# Designing a minibinder for a Dialister MmcQ family protein

The target is an MmcQ family protein from Dialister, or possibly one domain of it.

Target sequence: MDFSSVFRTHDFLEDAAVSYGFKKKGGVFTLERALPETDGLAAVVTVHGREMTVSVVELPDRVPYALFEVESAEGAFVDRVRQEAENLVRDVVENCFFDSDVRSRLLSYVKERYGTEQENLRVIYKDYCTLREHGTKKWYGLFMCIPWTSLHVERKGMTEVLNVKADPEEIQRLIDHDRYFPAYHMDKVHWISILLDKETDMDAAKRMLDESYALVEKSGRKGRRKVKK

The starting design is a helical minibinder of 76 residues: MTLEELRELAQEYFLEAMAAASGEGQDDVFEAMEEIEAALAEIQAGRDGDNEPLIEKLFQLIRRLKEMLERLRRRQ

Here is the predicted structure of the unmutated complex.
Amino acid sequence: MDFSSVFRTHDFLEDAAVSYGFKKKGGVFTLERALPETDGLAAVVTVHGREMTVSVVELPDRVPYALFEVESAEGAFVDRVRQEAENLVRDVVENCFFDSDVRSRLLSYVKERYGTEQENLRVIYKDYCTLREHGTKKWYGLFMCIPWTSLHVERKGMTEVLNVKADPEEIQRLIDHDRYFPAYHMDKVHWISILLDKETDMDAAKRMLDESYALVEKSGRKGRRKVKK
Amino acid sequence: MTLEELRELAQEYFLEAMAAASGEGQDDVFEAMEEIEAALAEIQAGRDGDNEPLIEKLFQLIRRLKEMLERLRRRQ
């Protein structure tokens, strides 16, 4: 079965996938999981480039389960096998992918408005995307894909936050532990984490990016170093 | 502390330091973190037995990063 359409709205998180149980070999990521309600069968999920496919094999010899590939095949058993494979794909998407549509739209906004080009930050098995203010070269935005537990939410899977600068008083007013969180991994007085998902208020996120850019730009005029005598 | 806890601590120091530094100062912070990542990778590759010198090096690198962050904080 082909699930490559996930890449229309999602990006693959390689480090999260390895932590989830994928094995990487030659640019190909492969996951094998025994089907929880069907003894002797396993689903094999393969991600390569922007393609994702799923097959089912009989253990231990890994012989293909032929009925899985036959679209017209029907019956309680094969329907259960397909449902279990689809459940695994849903869990994989939740844990190893992130919905990149909101990030992509915000990146387009700042590129058009400020000329900002995204920068990818390589930090220990995490893909972060940073936005740098042109004049000061300081960050005004940081996209992170993090576990829900990093926000102190008891939920399995990955989510995305956008960190931006804002006035301390506005930060205190905005924090609700639902859409706005104390900044993850940054100064919590001057930074806030905004949850990004399909329910994101795009106009609010754009205004927060504009404010952050202005604060960082202004700090360059006030913070220009003077040699002290 | 576990290796995972040290990684998380280093990452926390790194991100805060990068956010506090201006352009050119970020290069020094990035290089410090690259050394930490290299030490972590080497420890993970040799996971049996002989990692004490590498672990000591890792502690020193993380301390250096923390000192860079503290200097950046004083400038604010």

The site spans target strands and loops around L121 to Y128, R132 to M144, and Y184 to W191. Every structure and binding verdict here comes from computation, with no experiment behind it. Mutations are always in the binder, and each trial is compared with the template, the best design so far.

## Trial 1: R7->K, L15->Y

Both sites lie in helix 1. R7 has no lasting contact, while L15 rests against target Y128, W139 and H185. Before we order this pair, does it hurt binding?

Prediction: Yes, binding suffers.

K7 stays free, and Y15 adds target L121 and L142. More contact need not mean better fit: the larger, hydroxyl-bearing ring may suit this pocket poorly.

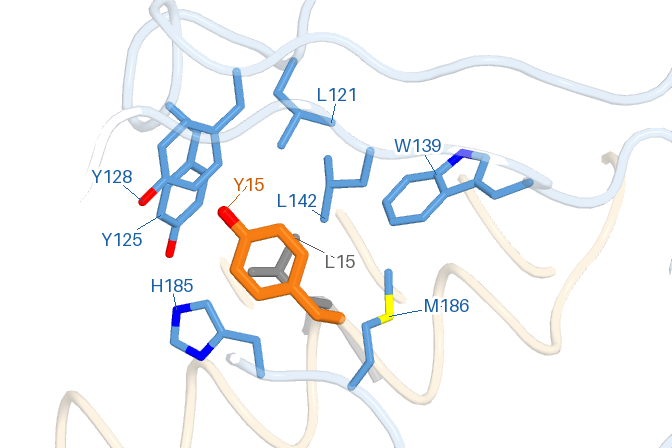
L15->Y among target L121, Y128, W139, L142 and H185, with the old side chain gray, the new one orange and target residues blue. In every panel, a dashed line is a polar contact in that particular model; some don't hold up in repeat predictions, and the text doesn't count them.

## Trial 2: Q26->T, E37->P, R75->A

In helix 2, Q26 hydrogen-bonds to target R132 and E37 lies against target I124. In helix 3, R75 grazes target R225. Keep, cut or indifferent?

Prediction: Cut; binding worsens sharply.

No reliable binding arrangement emerges. Proline may disrupt helix 2, though the shorter T26 could also contribute.

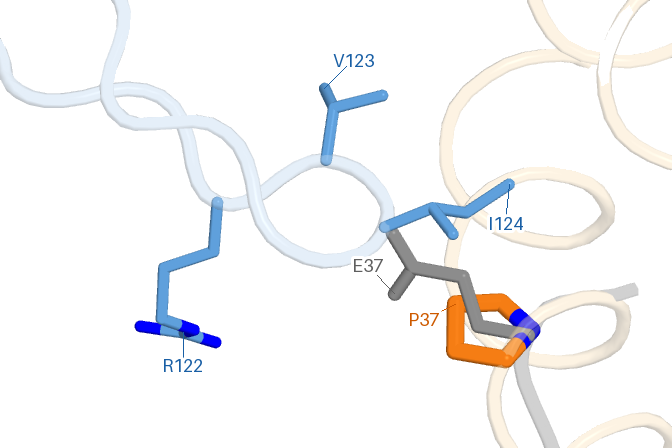
E37->P, laid onto the earlier design's pose, beside target R122, V123 and I124.

## Trial 3: R7->A, R75->K

R7 has no settled partner, and R75 only brushes target R225. How well does the binder bind after these mutations?

Prediction: Probably better than before, and this becomes the template.

A7 grazes target I124 and K75 is free. Binder E8 gains a hydrogen bond to target H185, while binder E34 loses its salt bridge to target R122. These shifts do not clearly explain the gain.

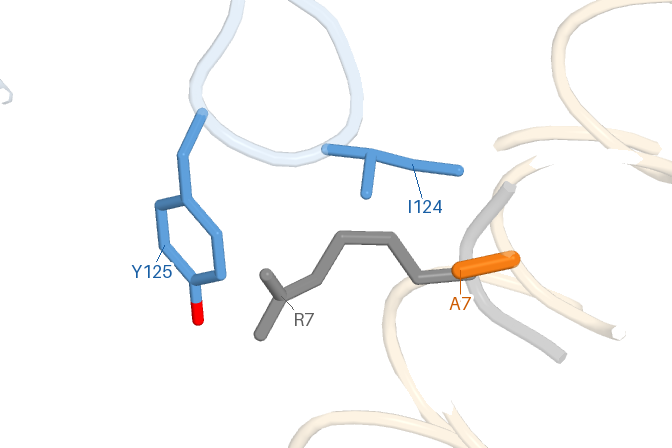
R7->A near target I124 and Y125.

## Trial 4: E12->K, F14->Y

In helix 1, E12 sits against target H185, and F14 against target L121 and V123. Would this pair harm binding?

Prediction: Yes, severely.

The binder cannot be placed with confidence. Tyrosine may bring a hydroxyl into a greasy patch, and K12 may be repelled by target K188.

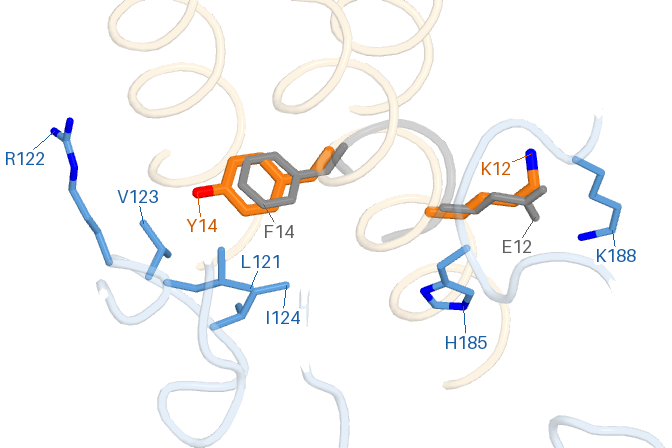
F14->Y and E12->K with target L121, V123, H185 and K188.

## Trial 5: A20->L, Q44->E

A20 in helix 1 skims target K138, and Q44 in helix 2 skims target Y125. What is your call?

Prediction: Indifferent; binding is flat, and the template stays.

L20 still only skims K138, and E44 has no persistent contact. Both positions appear peripheral.

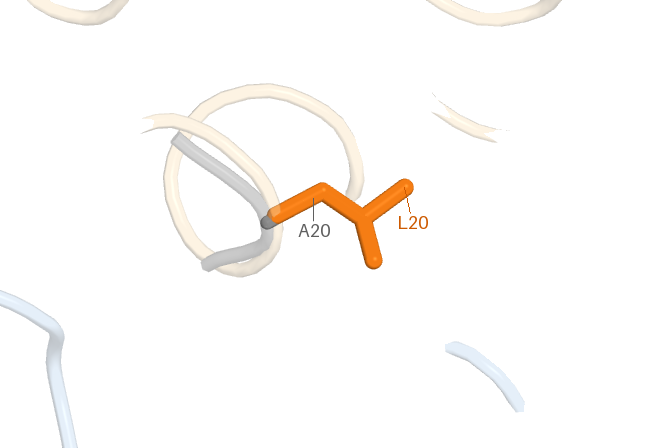
A20->L, with no target residue close enough to be drawn.

## Trial 6: F30->Y, E37->D, L40->K

Along helix 2, F30 meets target L121 and L40 meets target I124. E37 touches target V123 and I124 and hydrogen-bonds to the I124 backbone. How does this variant bind?

Prediction: Probably much less well.

Those contacts all persist, so they do not explain the drop. Placing a hydroxyl and a new charge against hydrophobic side chains may be costly.

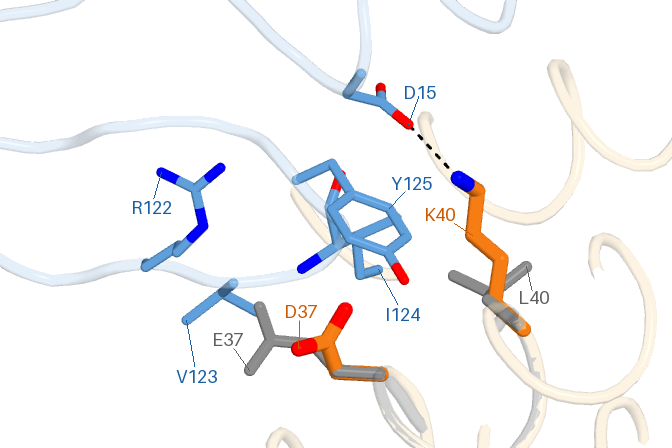
E37->D and L40->K near target V123, I124 and Y125, with the old binder laid onto the new pose.

## Trial 7: F14->Y, E42->Q, Q44->E

F14 covers target L121 and V123. In helix 2, E42 has no regular partner and Q44 grazes target Y125. Is there a price in binding?

Prediction: Yes, a heavy one.

No dependable complex forms in the model. Since Q44->E was tolerated in trial 5 and E42 lies off the interface, suspicion falls on F14->Y.

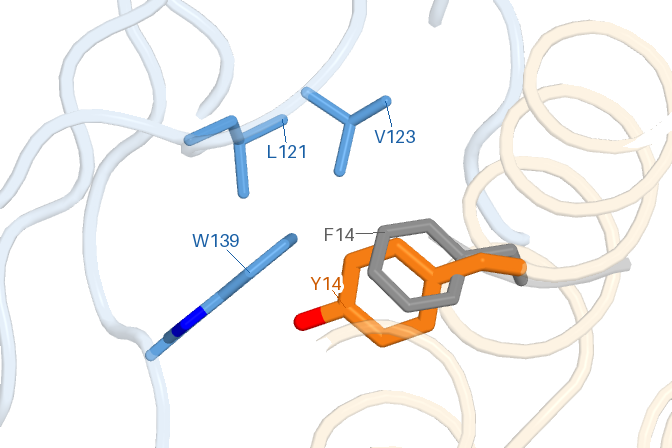
F14->Y beside target L121, V123 and W139.

## Trial 8: E8->M, L15->N

E8 in helix 1 hydrogen-bonds to target Y184 and H185. L15 nestles among target Y128, W139, L142 and H185. Keep, cut or indifferent?

Prediction: Cut; binding falls a long way.

M8 only brushes its partners. N15 hydrogen-bonds to Y128 and the H185 backbone but loses W139 and L142. Binder E12 gains a salt bridge to target K188, and binder Q44 a hydrogen bond to target Y125. These polar links apparently cannot make up for what is lost.

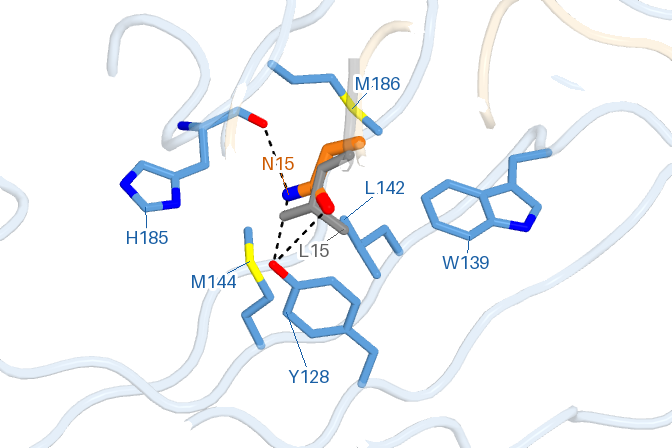
L15->N among target Y128, W139, L142 and H185.

## Trial 9: E37->I, L40->F

Both residues lean on target I124, and E37 also touches target V123 and bonds to the I124 backbone. Where does binding end up?

Prediction: Probably far weaker.

Both replacements touch I124, but I37 loses V123 and cannot form that hydrogen bond. Binder Q11 gains contact with V123, and binder Q44 bonds to target Y125. The lost backbone bond or the bulk of F40 may be responsible.

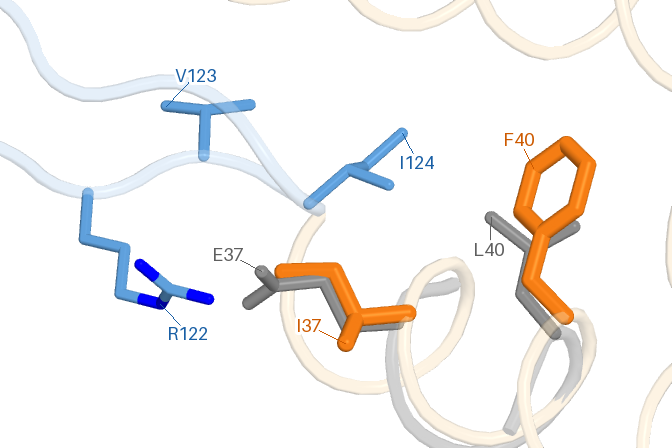
E37->I and L40->F beside target R122, V123 and I124.

## Trial 10: L15->Q, Q44->V

L15 occupies the pocket of target Y128, W139, L142 and H185, while Q44 lightly touches target Y125. Before we order it, does this variant lose binding?

Prediction: Yes, a great deal.

Its position on the target becomes uncertain. As with asparagine, a polar amide probably suits this largely hydrophobic pocket badly.

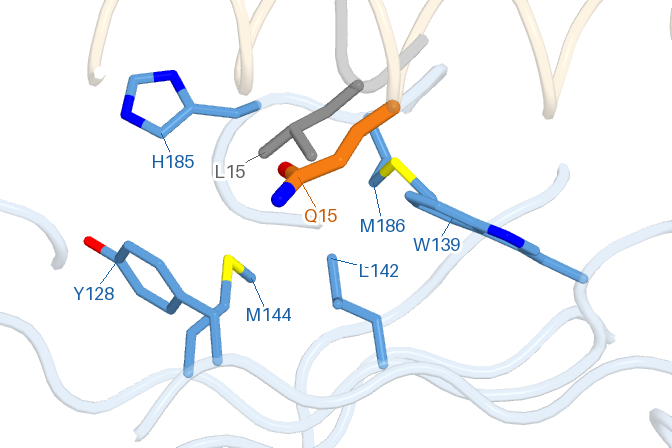
L15->Q among target Y128, W139, L142 and H185.

## Trial 11: E8->P, E12->Y

E8 hydrogen-bonds to target Y184 and H185, and E12 rests on H185. Your call?

Prediction: Cut; binding is much worse.

The model finds no convincing placement. Proline may distort helix 1, although the effect of Y12 cannot be separated out.

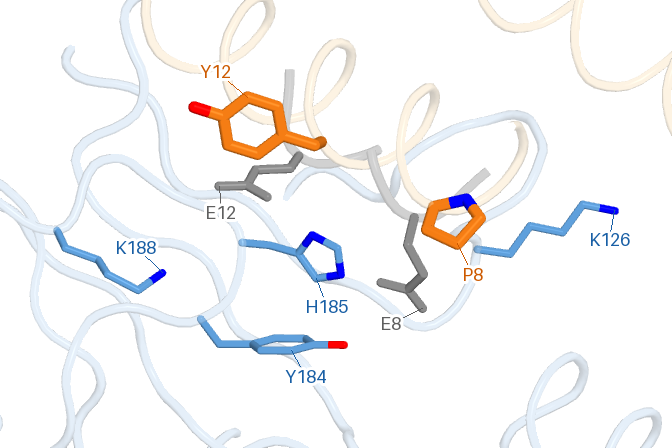
E8->P and E12->Y near target K126, Y184, H185 and K188.

## Trial 12: E8->Y, Q44->I

Again E8 starts out bonded to target Y184 and H185, and Q44 skims target Y125. How well does this one bind?

Prediction: Probably about as well as before, so the template stays.

Y8 lies against both target rings, binder E12 gains a hydrogen bond to H185, and I44 is free. Aromatic packing may compensate for the lost glutamate bonds.

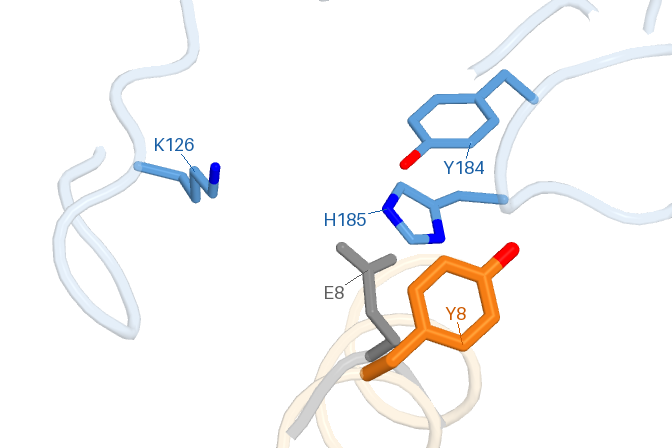
E8->Y beside target K126, Y184 and H185.

## Trial 13: F14->W, A19->Y

F14 contacts target L121 and V123, and A19 in helix 1 contacts target W191. Do larger side chains hurt?

Prediction: Yes, badly.

No trustworthy binding geometry remains. Either ring could crowd the interface and hold helix 1 away.

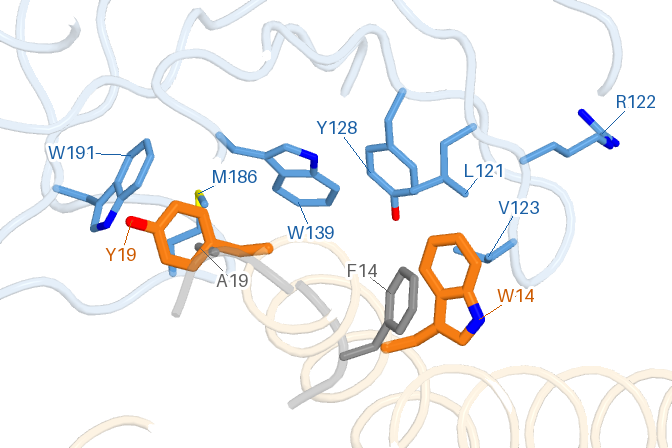
A19->Y and F14->W, laid onto the earlier design's pose, with target L121, V123, W139 and W191.

## Trial 14: E8->D, A21->K, Q44->M

E8 bonds to target Y184 and H185. A21, in a loop, grazes target K138, and Q44 grazes target Y125. Keep, cut or indifferent?

Prediction: Cut; binding drops steeply.

The complex is poorly defined. Aspartate may be too short to reach those rings, and K21 may repel K138.

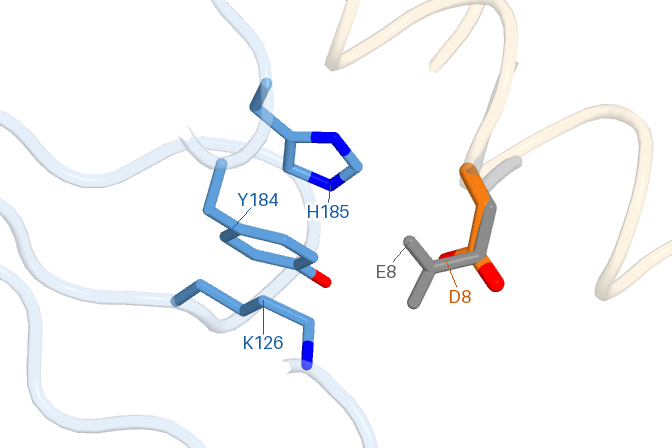
E8->D, laid onto the earlier design's pose, near target K126, Y184 and H185.

## Trial 15: L15->V, E37->T

L15 reaches target Y128, W139, L142 and H185. E37 meets target V123 and I124, including the I124 backbone. How does binding fare?

Prediction: Probably less well than before.

V15 picks up target M186 but loses W139 and L142. T37 gives up the backbone hydrogen bond and keeps only faint contact. Both side chains seem too short.

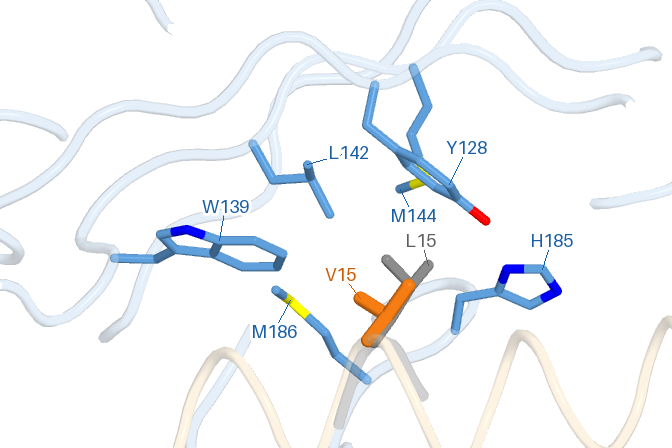
L15->V among target Y128, W139, L142, H185 and M186.

## Trial 16: Q11->N, E16->N, A20->L

In helix 1, Q11 touches target K126 and Y128, hydrogen-bonding to the latter. E16 rests on target M186, near the like-charged target D187. A20 skims target K138. Does this set hurt binding?

Prediction: No, it helps, and all three mutations enter the template.

N11 keeps K126 and the Y128 bond, and L20 still skims K138. N16 keeps M186 and hydrogen-bonds to the backbone of target H185 and D187. Trading repulsion for hydrogen bonds is a plausible cause, though it is not tested alone.

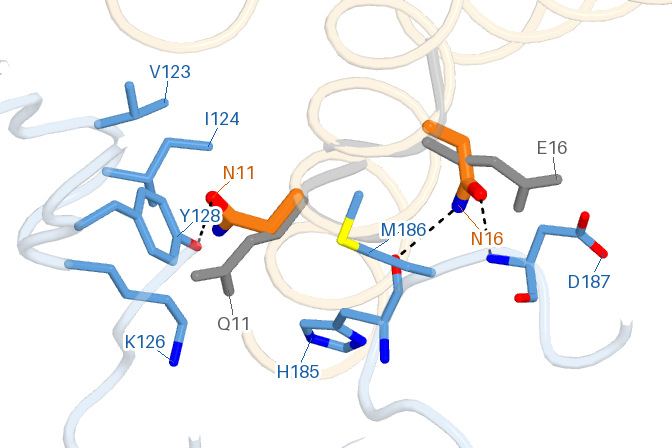
Q11->N and E16->N with target K126, Y128, H185, M186 and D187.

## Trial 17: G23->P, M33->L

G23, at the start of helix 2, has no stable contact. M33, further along, lies against target V123 and I124. What is your call?

Prediction: Keep; binding improves, giving a new template.

P23 meets target K137, and L33 retains both partners. The binder's L20 backbone gains a hydrogen bond to target K138, while binder A19 loosens from target W191. Proline often suits a helix's first turn and may steady this corner, though L33 could contribute too.

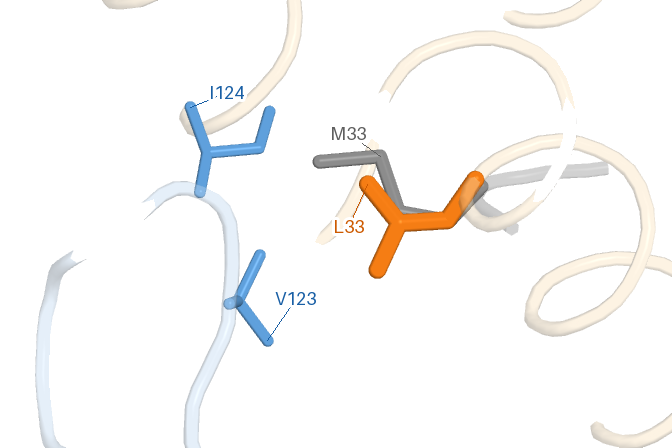
M33->L against target V123 and I124.

## Trial 18: A19->G, R73->A

A19 lightly touches target K138, W139, M186 and W191. R73 in helix 3 has no lasting partner. How well does the variant bind?

Prediction: Probably less well.

A73 stays free, G19 brushes only W139 and M186, and the binder's L20 backbone loses its bond to K138. Glycine may loosen the end of helix 1.

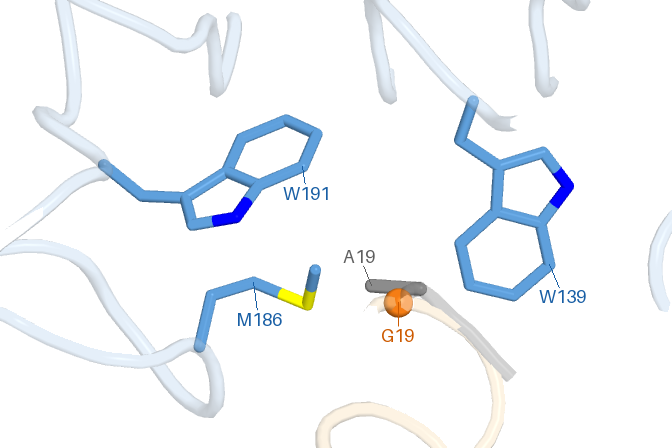
A19->G near target W139, M186 and W191.

## What this target wants from a binder

The best design comes from trial 17 and carries R7->A, Q11->N, E16->N, A20->L, G23->P, M33->L and R75->K. It is predicted to bind far better than the start, with a confidently modelled interface.

Final sequence: MTLEELAELANEYFLNAMALASPEGQDDVFEALEEIEAALAEIQAGRDGDNEPLIEKLFQLIRRLKEMLERLRRKQ

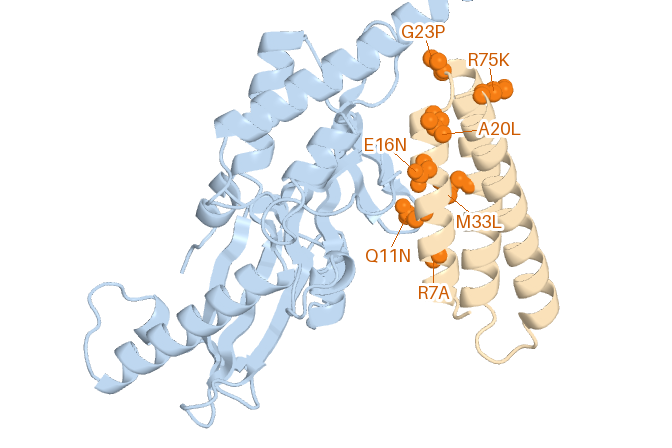
The whole final complex, with the target pale blue, the binder pale orange and side chains that differ from the start as orange spheres.

Because mutations come in groups, single-position lessons are inferences. In helix 1, the predictions favor a closely fitted hydrophobic center: F14 on target L121 and V123, L15 among target Y128, W139, L142 and H185, M18 on target W139, and a small alanine at 19. Around it they favor polar partners: N11 bonding to target Y128 and the V123 backbone, neutral N16 bonding to the target H185 and D187 backbone, and E12 against H185. E8 bonds to target K126, Y184 and H185, though tyrosine appears tolerable there.

In helix 2, they favor P23 against target K137, Q26 bonding to target R132, and hydrophobic F30, L33 and L40 along target L121, V123 and I124. E37 reaches the I124 backbone, and every variant replacing it fares worse. Position 44 seems more forgiving, although Q44 bonds to target Y125 in the final model.

The predictions disfavor larger rings at 14, polar or differently sized residues at 15, glycine or bulk at 19, and proline within a helix at 8 or 37.